# Designing a minibinder against pikachurin

The target is a laminin G-like domain of human pikachurin.

Target sequence: IQYPQFFGHSYVTFEPLKNSYQAFQITLEFRAEAEDGLLLYCGENEHGRGDFMSLAIIRRSLQFRFNCGTGVAIIVSETKIKLGGWHTVMLYRDGLNGLLQLNNGTPVTGQSQGQYSKITFRTPLYLGGAPSAYWLVRATGTNRGFQGCVQSLAVNGRRIDMRPWPLGKALSGADVGEC

Starting binder: GMEVIKADASAEGGDALVVFQTDKGQLFFFFDFDKDVLPEVYLLDNDSNYKEEDVDPENISDELKAYLKEAEKIAKEAYEKAKNQ

This is the structural model for those sequences.
């Protein structure tokens, strides 16, 4: 599967975010068919407790969230996405500071709270949803999986081949189609 | 009333989750992280408008109070079941 399709109860997993405890950059190209859905999650545990990062669509706005352990940053896009249209999102985080850029728009910044500035990543990197969606709603803002297509995913400057291992980097998945 | 649509627990960490669905389709989430910590309540309405509600015991309806008591009971049962497996 080169360009995975998600149906609201689907997900694909990759290795946990590596070398990203202090900082990370993620770029994602996607086309959404619903107003809500979890696009990315990686955290300390499968329940959204403690450290995590997430990206979700909530009422057509993008929300980048992260927690270094002492307070959640919530960074919301200034414009809404267009259903059925392709969008590029760039997430950047350095310590407590985060940035969300939708397409070529003005970046939006925000900050996590407290003195602890690193994120412990232990779960897989989830794309398009997670099997623990109900557990994650308090952390991510949605209990719904993404509906739509993902055309590219890049982490820390490296594009991830989303085909199943060993041809690509996807470790597991459920209810994934092809766009 | 409300119908329980999910009850789940983890013996690791002492976490429990109960989800109710109202007759109007709203979802009520009861989270109990670390079984001895006060629960958190989260309400998701029919339009997917998220409302994080700080539960004030003195300012909630009698109906919600009853649901919180039932949720706490279900969460404790789920946790004990998970712990004994």
């Amino acid at each position: 599967i080169q360009y995975p399709q998600f149906f609201g109860h689907s997900y694909v997993t990759f290795e946990p975010l590596k070398n990203s405890y202090q900082a990370f950059q993620i770029t994602l190209e996607f086309r959404a068919e619903a107003e809500d859905g979890l696009l990315l999650y990686c955290g300390e545990n499968e329940h959204g407790r403690g450290d995590f990062m997430s990206l979700a669509i909530i009422r057509r706005s993008l929300q980048f969230r992260f927690n270094c352990g002492t307070g959640v940053a919530i960074i919301v896009s200034e414009t809404k996405i267009k259903l059925g249209g392709w969008h590029t999102v760039m997430l950047y985080r350095d310590g407590l500071n985060g940035l969300l850029q939708l397409n070529n728009g003005t970046p939006v910044t925000g900050q996590s709270q407290g003195q602890y500035s690193k994120i412990t990543f232990r779960t897989p990197l989830y794309l398009g949803g997670a099997p623990s969606a109900y557990w994650l709603v308090r952390a991510t803002g949605t209990n719904r999986g993404f509906q739509g297509c993902v055309q590219s995913l890049a982490v820390n400057g490296r594009r991830i081949d989303m085909r199943p291992w060993p041809l690509g980097k996807a470790l597991s998945g459920a209810d994934v189609g092809e766009c | 009333g409300m119908e329980v649509i999910k009850a789940d627990a983890s013996a690791e960490g002492g976490d429990a989750l109960v989800v109710f669905q109202t007759d109007k389709g709203q979802l009520f989430f009861f989270f109990d992280f670390d079984k001895d910590v006060l629960p958190e309540v989260y309400l998701l309405d029919n339009d997917s408008n998220y409302k994080e509600e700080d539960v004030d015991p003195e300012n909630i309806s009698d109906e919600l109070k009853a649901y919180l008591k039932e949720a706490e009971k279900i969460a404790k049962e789920a946790y004990e079941k998970a712990k004994n497996q």

Nothing here was measured in a lab: the structures and the effect of each substitution are computed predictions.

1. D15K with S48G is predicted to be favorable. The binder's Asp15 has a salt bridge to target Arg49 and a hydrogen bond to His47, whereas Lys15 simply rests against His47 and Trp135. Binder position 48 stays marginal. The pose also shifts: binder Phe28 replaces Phe29 against target Tyr134 and Val137, and binder Gln26 hydrogen-bonds to target Asn143. The new fit may outweigh the lost salt bridge. This mutant becomes the parent, the design on which further substitutions are made.

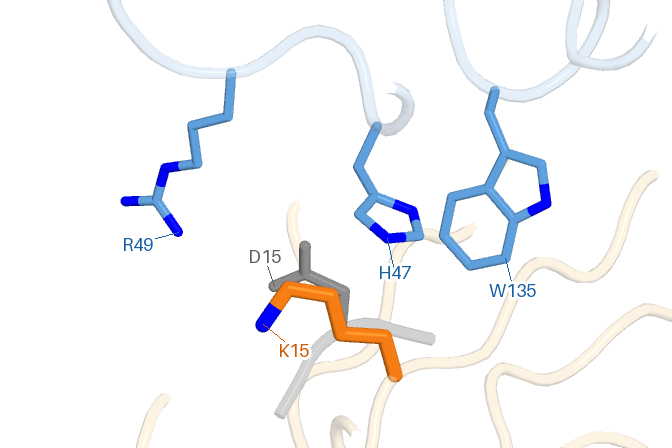
D15K, with the old side chain in gray, the new one in orange, and target His47, Arg49 and Trp135 in blue. In every panel, a dashed line is a polar contact in that particular model; the text goes by what most predictions agree on, which may be fewer bonds.

2. According to the prediction, K6E with K15D makes the binder much worse at holding the target. The parent's Lys6 lies against target Tyr134, and its Lys15 against His47 and Trp135. Shorter, acidic side chains may cover these rings poorly, but the mutant cannot be placed reliably enough to tell. The parent stays.

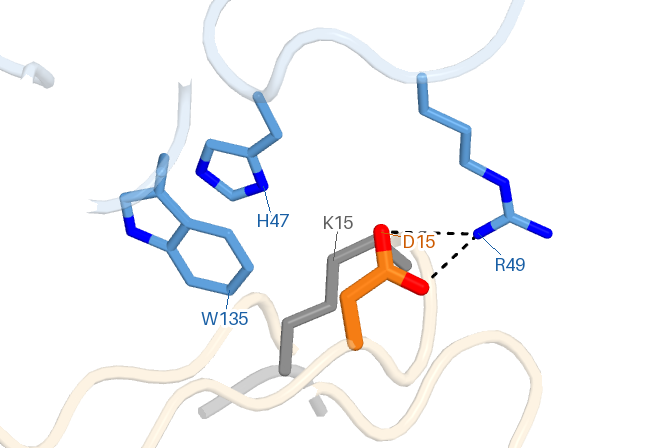
K15D beside target His47, Arg49 and Trp135.

3. The F30L, Y50I form is predicted to perform on a par with the parent. Binder Phe30 sits against target Trp135, Val137 and Arg138, while Leu30 makes no lasting contact. Ile50 keeps target Val137 and trades Arg138 for Gly141. New contacts, including binder Ser10 on Trp135 and Tyr42 on Val137, may compensate. Neither substitution is kept.

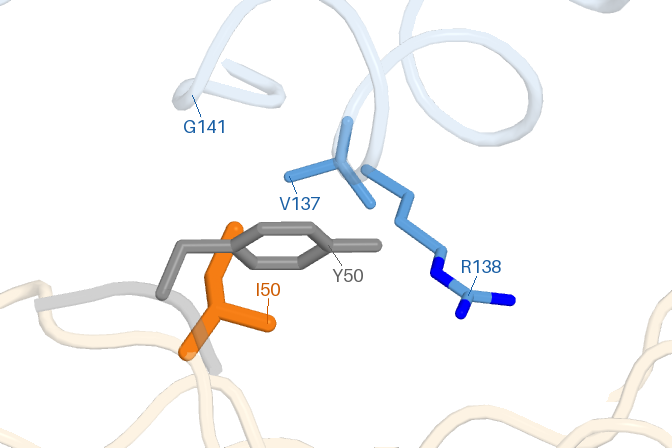
Y50I beside target Val137, Arg138 and Gly141.

4. The L17F and Y50W substitutions sharply reduce predicted affinity. In the parent, Leu17 nestles against target Tyr134 and Trp135, and Tyr50 against Val137 and Arg138. Both replacements are bulkier and may crowd this helical patch, though there is no dependable model of the mutant complex to confirm it. Both are dropped.

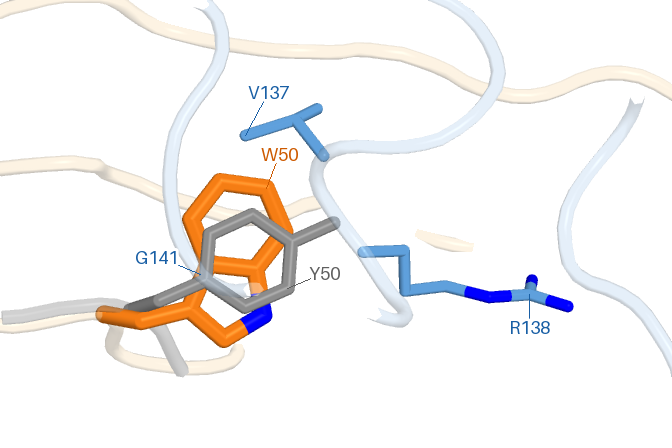
Y50W with target Val137, Arg138 and Gly141.

5. Set against the parent, the F28V, E40Q mutant shows far inferior computed binding. Binder Phe28 spans target Tyr134, Val137 and Asn143, and binder Glu40 forms salt bridges with target Arg49 and Arg138. Valine has less reach and glutamine has no charge, so either could be responsible. The mutant's position on the target is uncertain, and the parent stands.

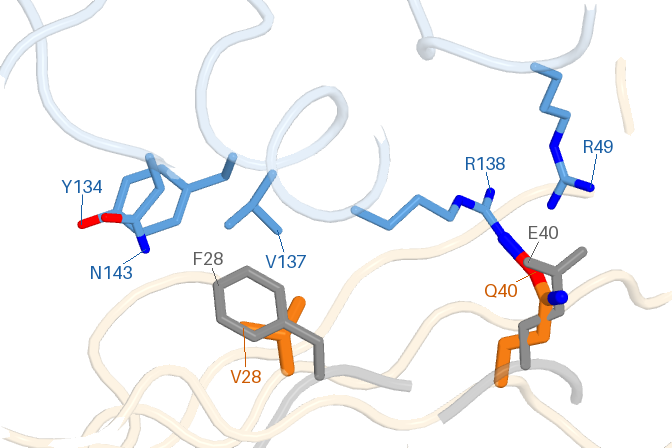
F28V and E40Q among target Arg49, Tyr134, Val137, Arg138 and Asn143.

6. The G48S mutant is predicted to engage the target more strongly than the parent does. Gly48 only grazes target Ile58 and Arg59. The restored serine hydrogen-bonds to target Asp36, rests on Arg59 and bonds to that arginine through the backbone. A small hydroxyl side chain seems to suit this polar spot, which also suggests that D15K drove the first mutant's gain. Ser48 joins the parent.

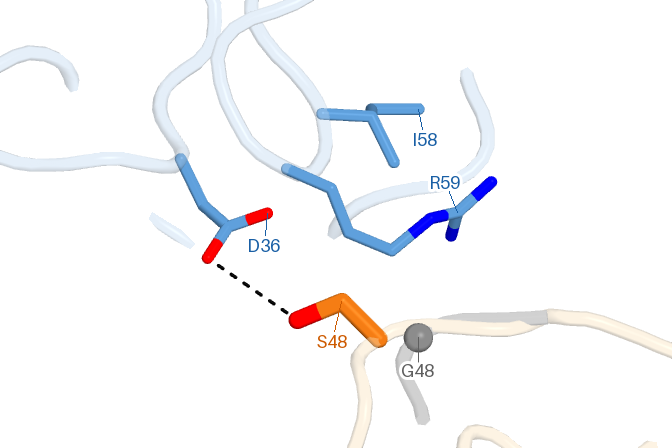
G48S beside target Asp36, Ile58 and Arg59.

7. F30L on its own is computed to be unfavorable. Of the phenylalanine's three target partners, leucine keeps Trp135 and loses Val137 and Arg138. A broad, flat ring probably bridges them in a way that a smaller branched chain cannot. Phe30 stays.

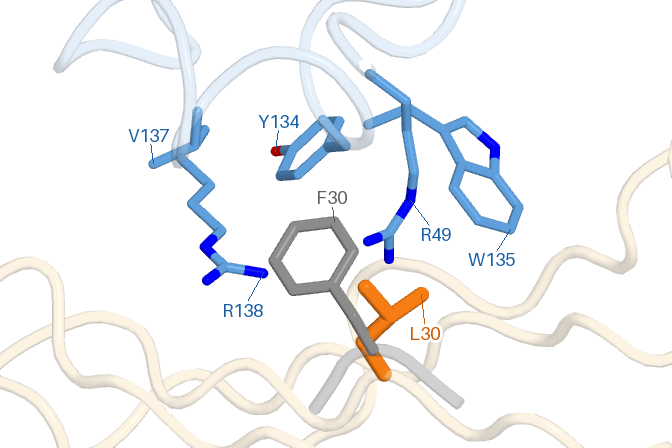
F30L among target Arg49, Tyr134, Trp135, Val137 and Arg138.

8. According to the prediction, K6W leaves the binder far worse at holding the target. The parent's Lys6 lies against target Tyr134, and the mutant has no trustworthy bound arrangement to compare with it. A slim, flexible chain may fit beside that ring where a rigid indole cannot. Lys6 is retained.

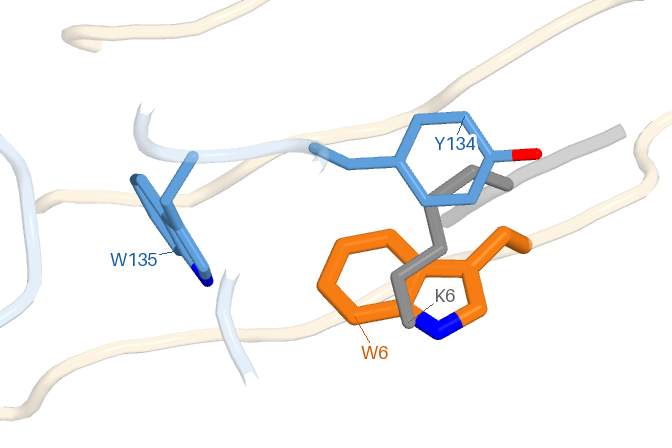
K6W beside target Tyr134 and Trp135.

9. The E40I, Y50V form performs worse than the parent in the model. Ile40 gives up the salt bridges to target Arg49 and Arg138. Val50 touches target Gly141 in place of Val137 and Arg138, and lacks the tyrosine's hydrogen bond to the Arg138 backbone. Leaving two arginines without their acidic partner is a plausible cost, but the two effects cannot be separated. Both substitutions are discarded.

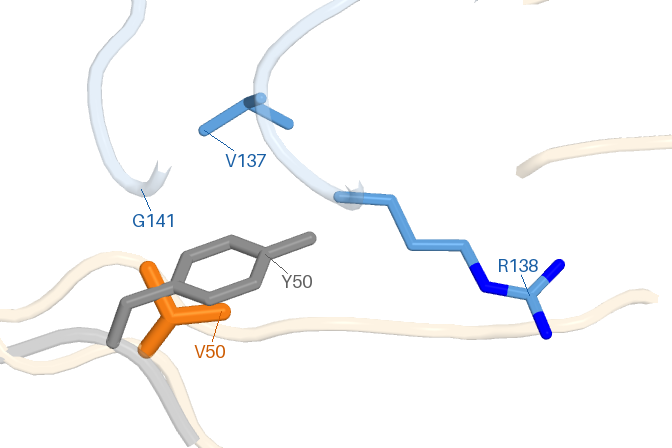
Y50V near target Val137, Arg138 and Gly141.

10. Together, F30L and S48G greatly reduce predicted affinity. Leu30 again reaches only target Trp135, while Gly48 forfeits the hydrogen bonds to target Asp36 and Arg59. The binder's neighboring Asn49 also lets go of Arg59. The drop is larger than with F30L alone, which supports a role for the serine's polar contacts. The parent is unchanged.

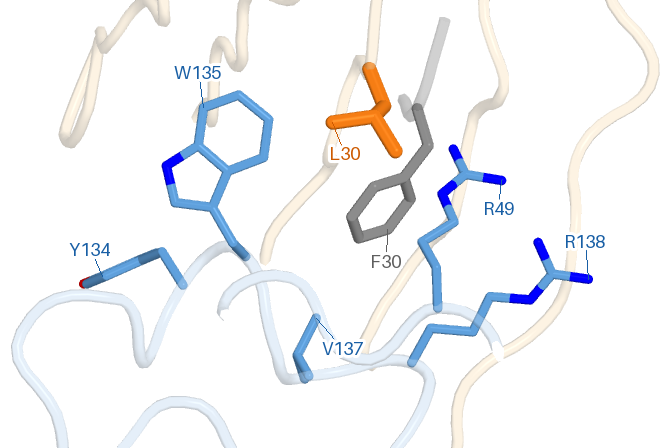
F30L with target Arg49, Tyr134, Trp135, Val137 and Arg138.

11. Compared with the parent, the Q26S, D47Y mutant has inferior predicted binding. Binder Gln26 hydrogen-bonds to target Asn143, and serine appears too short to do the same. Binder position 47 only brushes target Arg59, whether it is aspartate or tyrosine. The lost hydrogen bond is the more visible explanation, though it is not tested alone. Neither substitution carries forward.

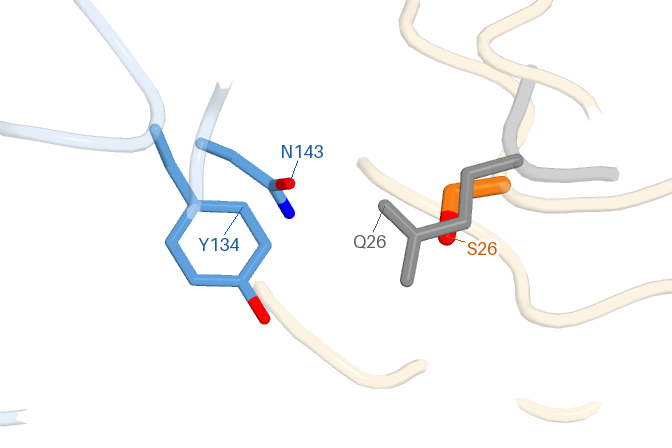
Q26S beside target Tyr134 and Asn143.

12. The F30I, Y50N mutant is expected to engage the target much less strongly than the parent. Two binder rings that cover target Val137 and Arg138 give way to smaller side chains that only skim the surface. Binder Ser48 also loses its bond to target Asp36. Removing so much nonpolar contact at once probably loosens the fit, and the mutant is set aside.

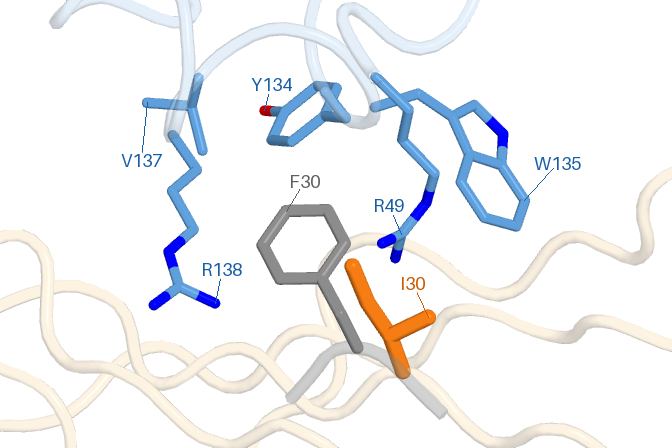
F30I among target Arg49, Tyr134, Trp135, Val137 and Arg138.

13. Y50L with A66K is predicted to be strongly favorable. Leu50 keeps the contact with target Val137 but sheds the tyrosine's packing and backbone hydrogen bond at Arg138. Position 66, in a binder helix, has no consistent target contact before or after. Leucine is a natural nonpolar partner for valine, but the contacts do not explain so large a gain, and neither substitution can take sole credit. Both enter the parent.

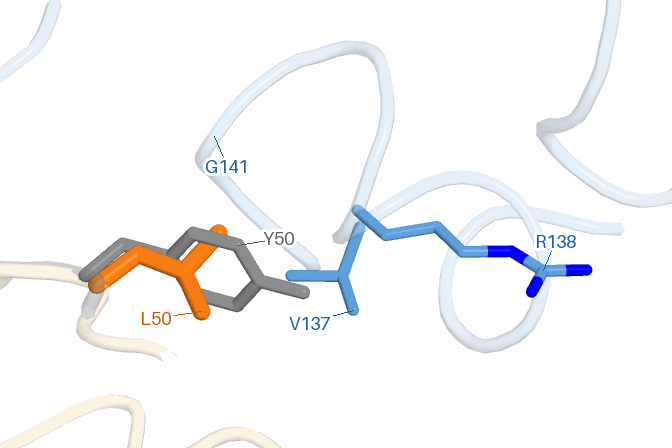
Y50L beside target Val137, Arg138 and Gly141.

14. According to the prediction, L17M with F30W makes the binder much worse at holding the target. Met17 still meets target Tyr134 and Trp135, and Trp30 still meets Trp135, Val137 and Arg138, so those contacts do not explain the loss. Binder Lys15, however, leaves target His47 and approaches Arg49, where the two positive charges may repel. The parent stays.

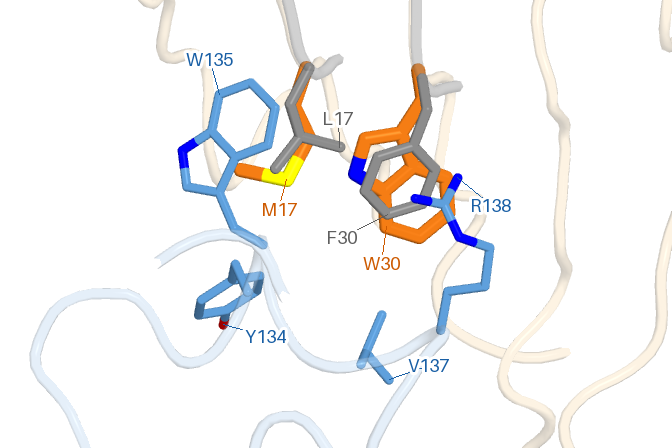
F30W and L17M with target Tyr134, Trp135, Val137 and Arg138.

15. The F28L form performs about as well as the parent in the model. Leu28 holds on to target Val137 but loses Tyr134 and Asn143. Other binder residues may take up the slack, as Gln26 hydrogen-bonds to Tyr134 and Leu44 settles against Asn143. With no clear gain, Phe28 remains.

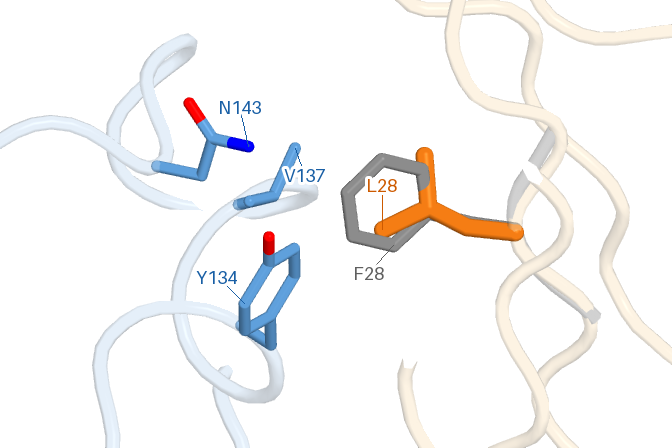
F28L beside target Tyr134, Val137 and Asn143.

16. The F30L substitution, now in the parent carrying Leu50 and Lys66, sharply reduces predicted affinity. Once more leucine keeps only target Trp135, losing Val137 and Arg138, and binder Lys15 moves up against target Arg49. The ring may matter even more now that binder Tyr50 is no longer there to cover Arg138. Phe30 is kept.

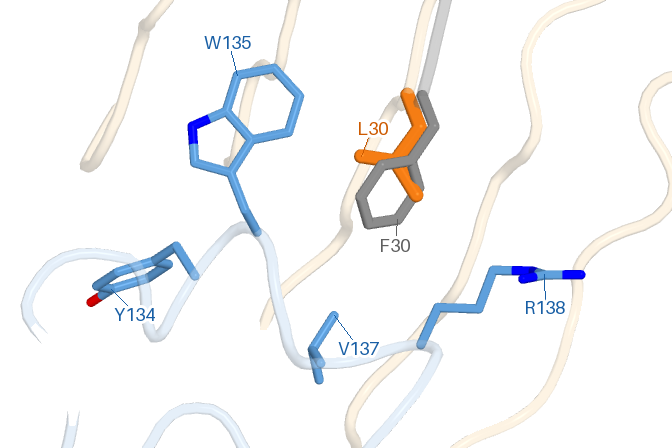
F30L near target Tyr134, Trp135, Val137 and Arg138.

17. Set against the parent, the E12H, E40Y mutant shows inferior computed binding. Binder position 12 lies in a loop and makes no stable target contact in either form. Tyr40 merely grazes target Arg138, where glutamate pairs with both Arg49 and Arg138. As with the E40I pair, the missing negative charge is the likely cause. Both substitutions are dropped.

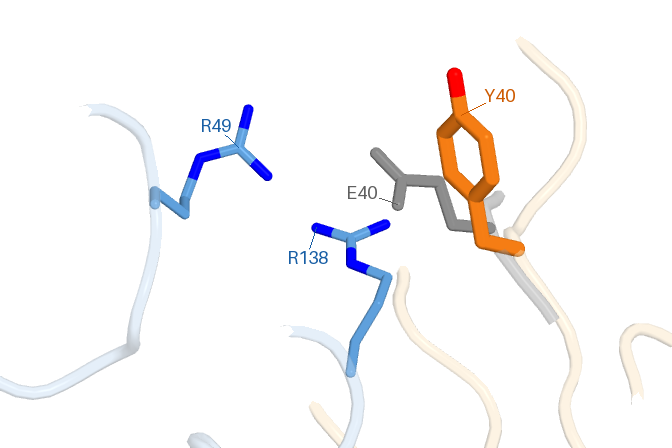
E40Y beside target Arg49 and Arg138.

18. The S10E, L17V mutant is predicted to engage the target less strongly than the parent does. Glu10 gains a hydrogen bond to target His47, which serine hardly reaches, but the shorter Val17 loses target Tyr134 and keeps only Trp135. Target Arg49 also switches its salt bridge from binder Glu40 to Asp32. The new polar contacts apparently fail to make up for these losses, and the parent stands.

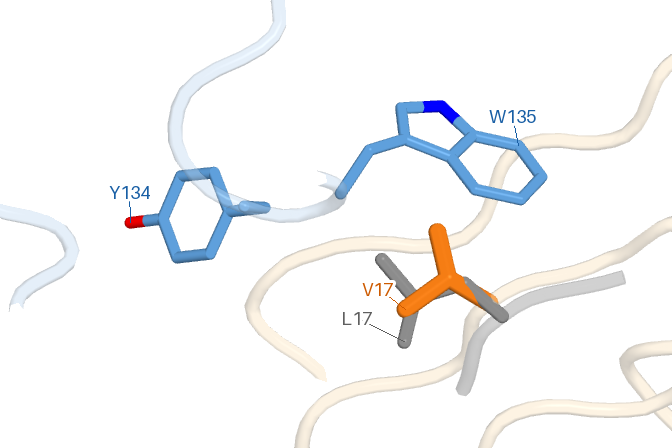
L17V beside target Tyr134 and Trp135.

The best design overall is mutant 13, which differs from the start by D15K, Y50L and A66K. It is predicted to bind far better than the starting design, with a confidently modelled interface.

Final binder: GMEVIKADASAEGGKALVVFQTDKGQLFFFFDFDKDVLPEVYLLDNDSNLKEEDVDPENISDELKKYLKEAEKIAKEAYEKAKNQ

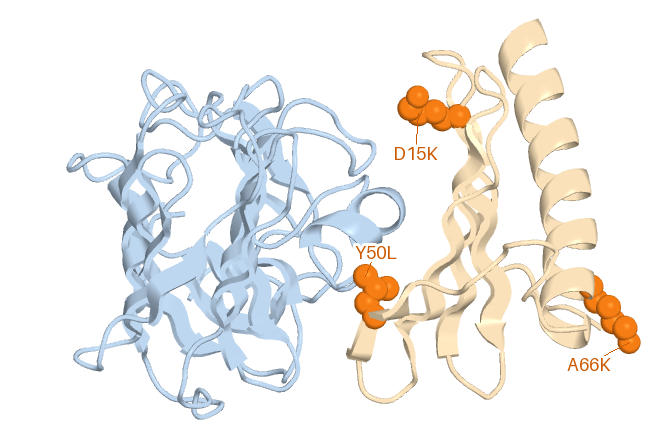
The final complex, with the target in pale blue, the binder in pale orange and the side chains that differ from the start as orange spheres.

The predictions favor a binder whose strands cover the target's helical patch of Tyr134, Trp135, Val137 and Arg138. Binder Lys6, Leu17 and Val19 meet Tyr134, while binder Asp8 and Lys15 meet Trp135. Position 30 does best with phenylalanine, which spans three residues of the patch, whereas position 28 accepts phenylalanine or leucine. Leucine is favored at position 50, although it is only tested together with Lys66.

Around that core, the predictions favor well-matched polar groups on the binder: an acidic Glu40 for target Arg49 and Arg138, a small Ser48 for target Asp36 and Arg59, and probably the reach of Gln26 for target Asn143. The clearest things to avoid are tryptophan at binder position 6, a smaller side chain at 30 and glycine at 48. Paired substitutions also argue, less directly, against removing the charge at 40, replacing Leu17, or any change that brings Lys15 close to the target's Arg49.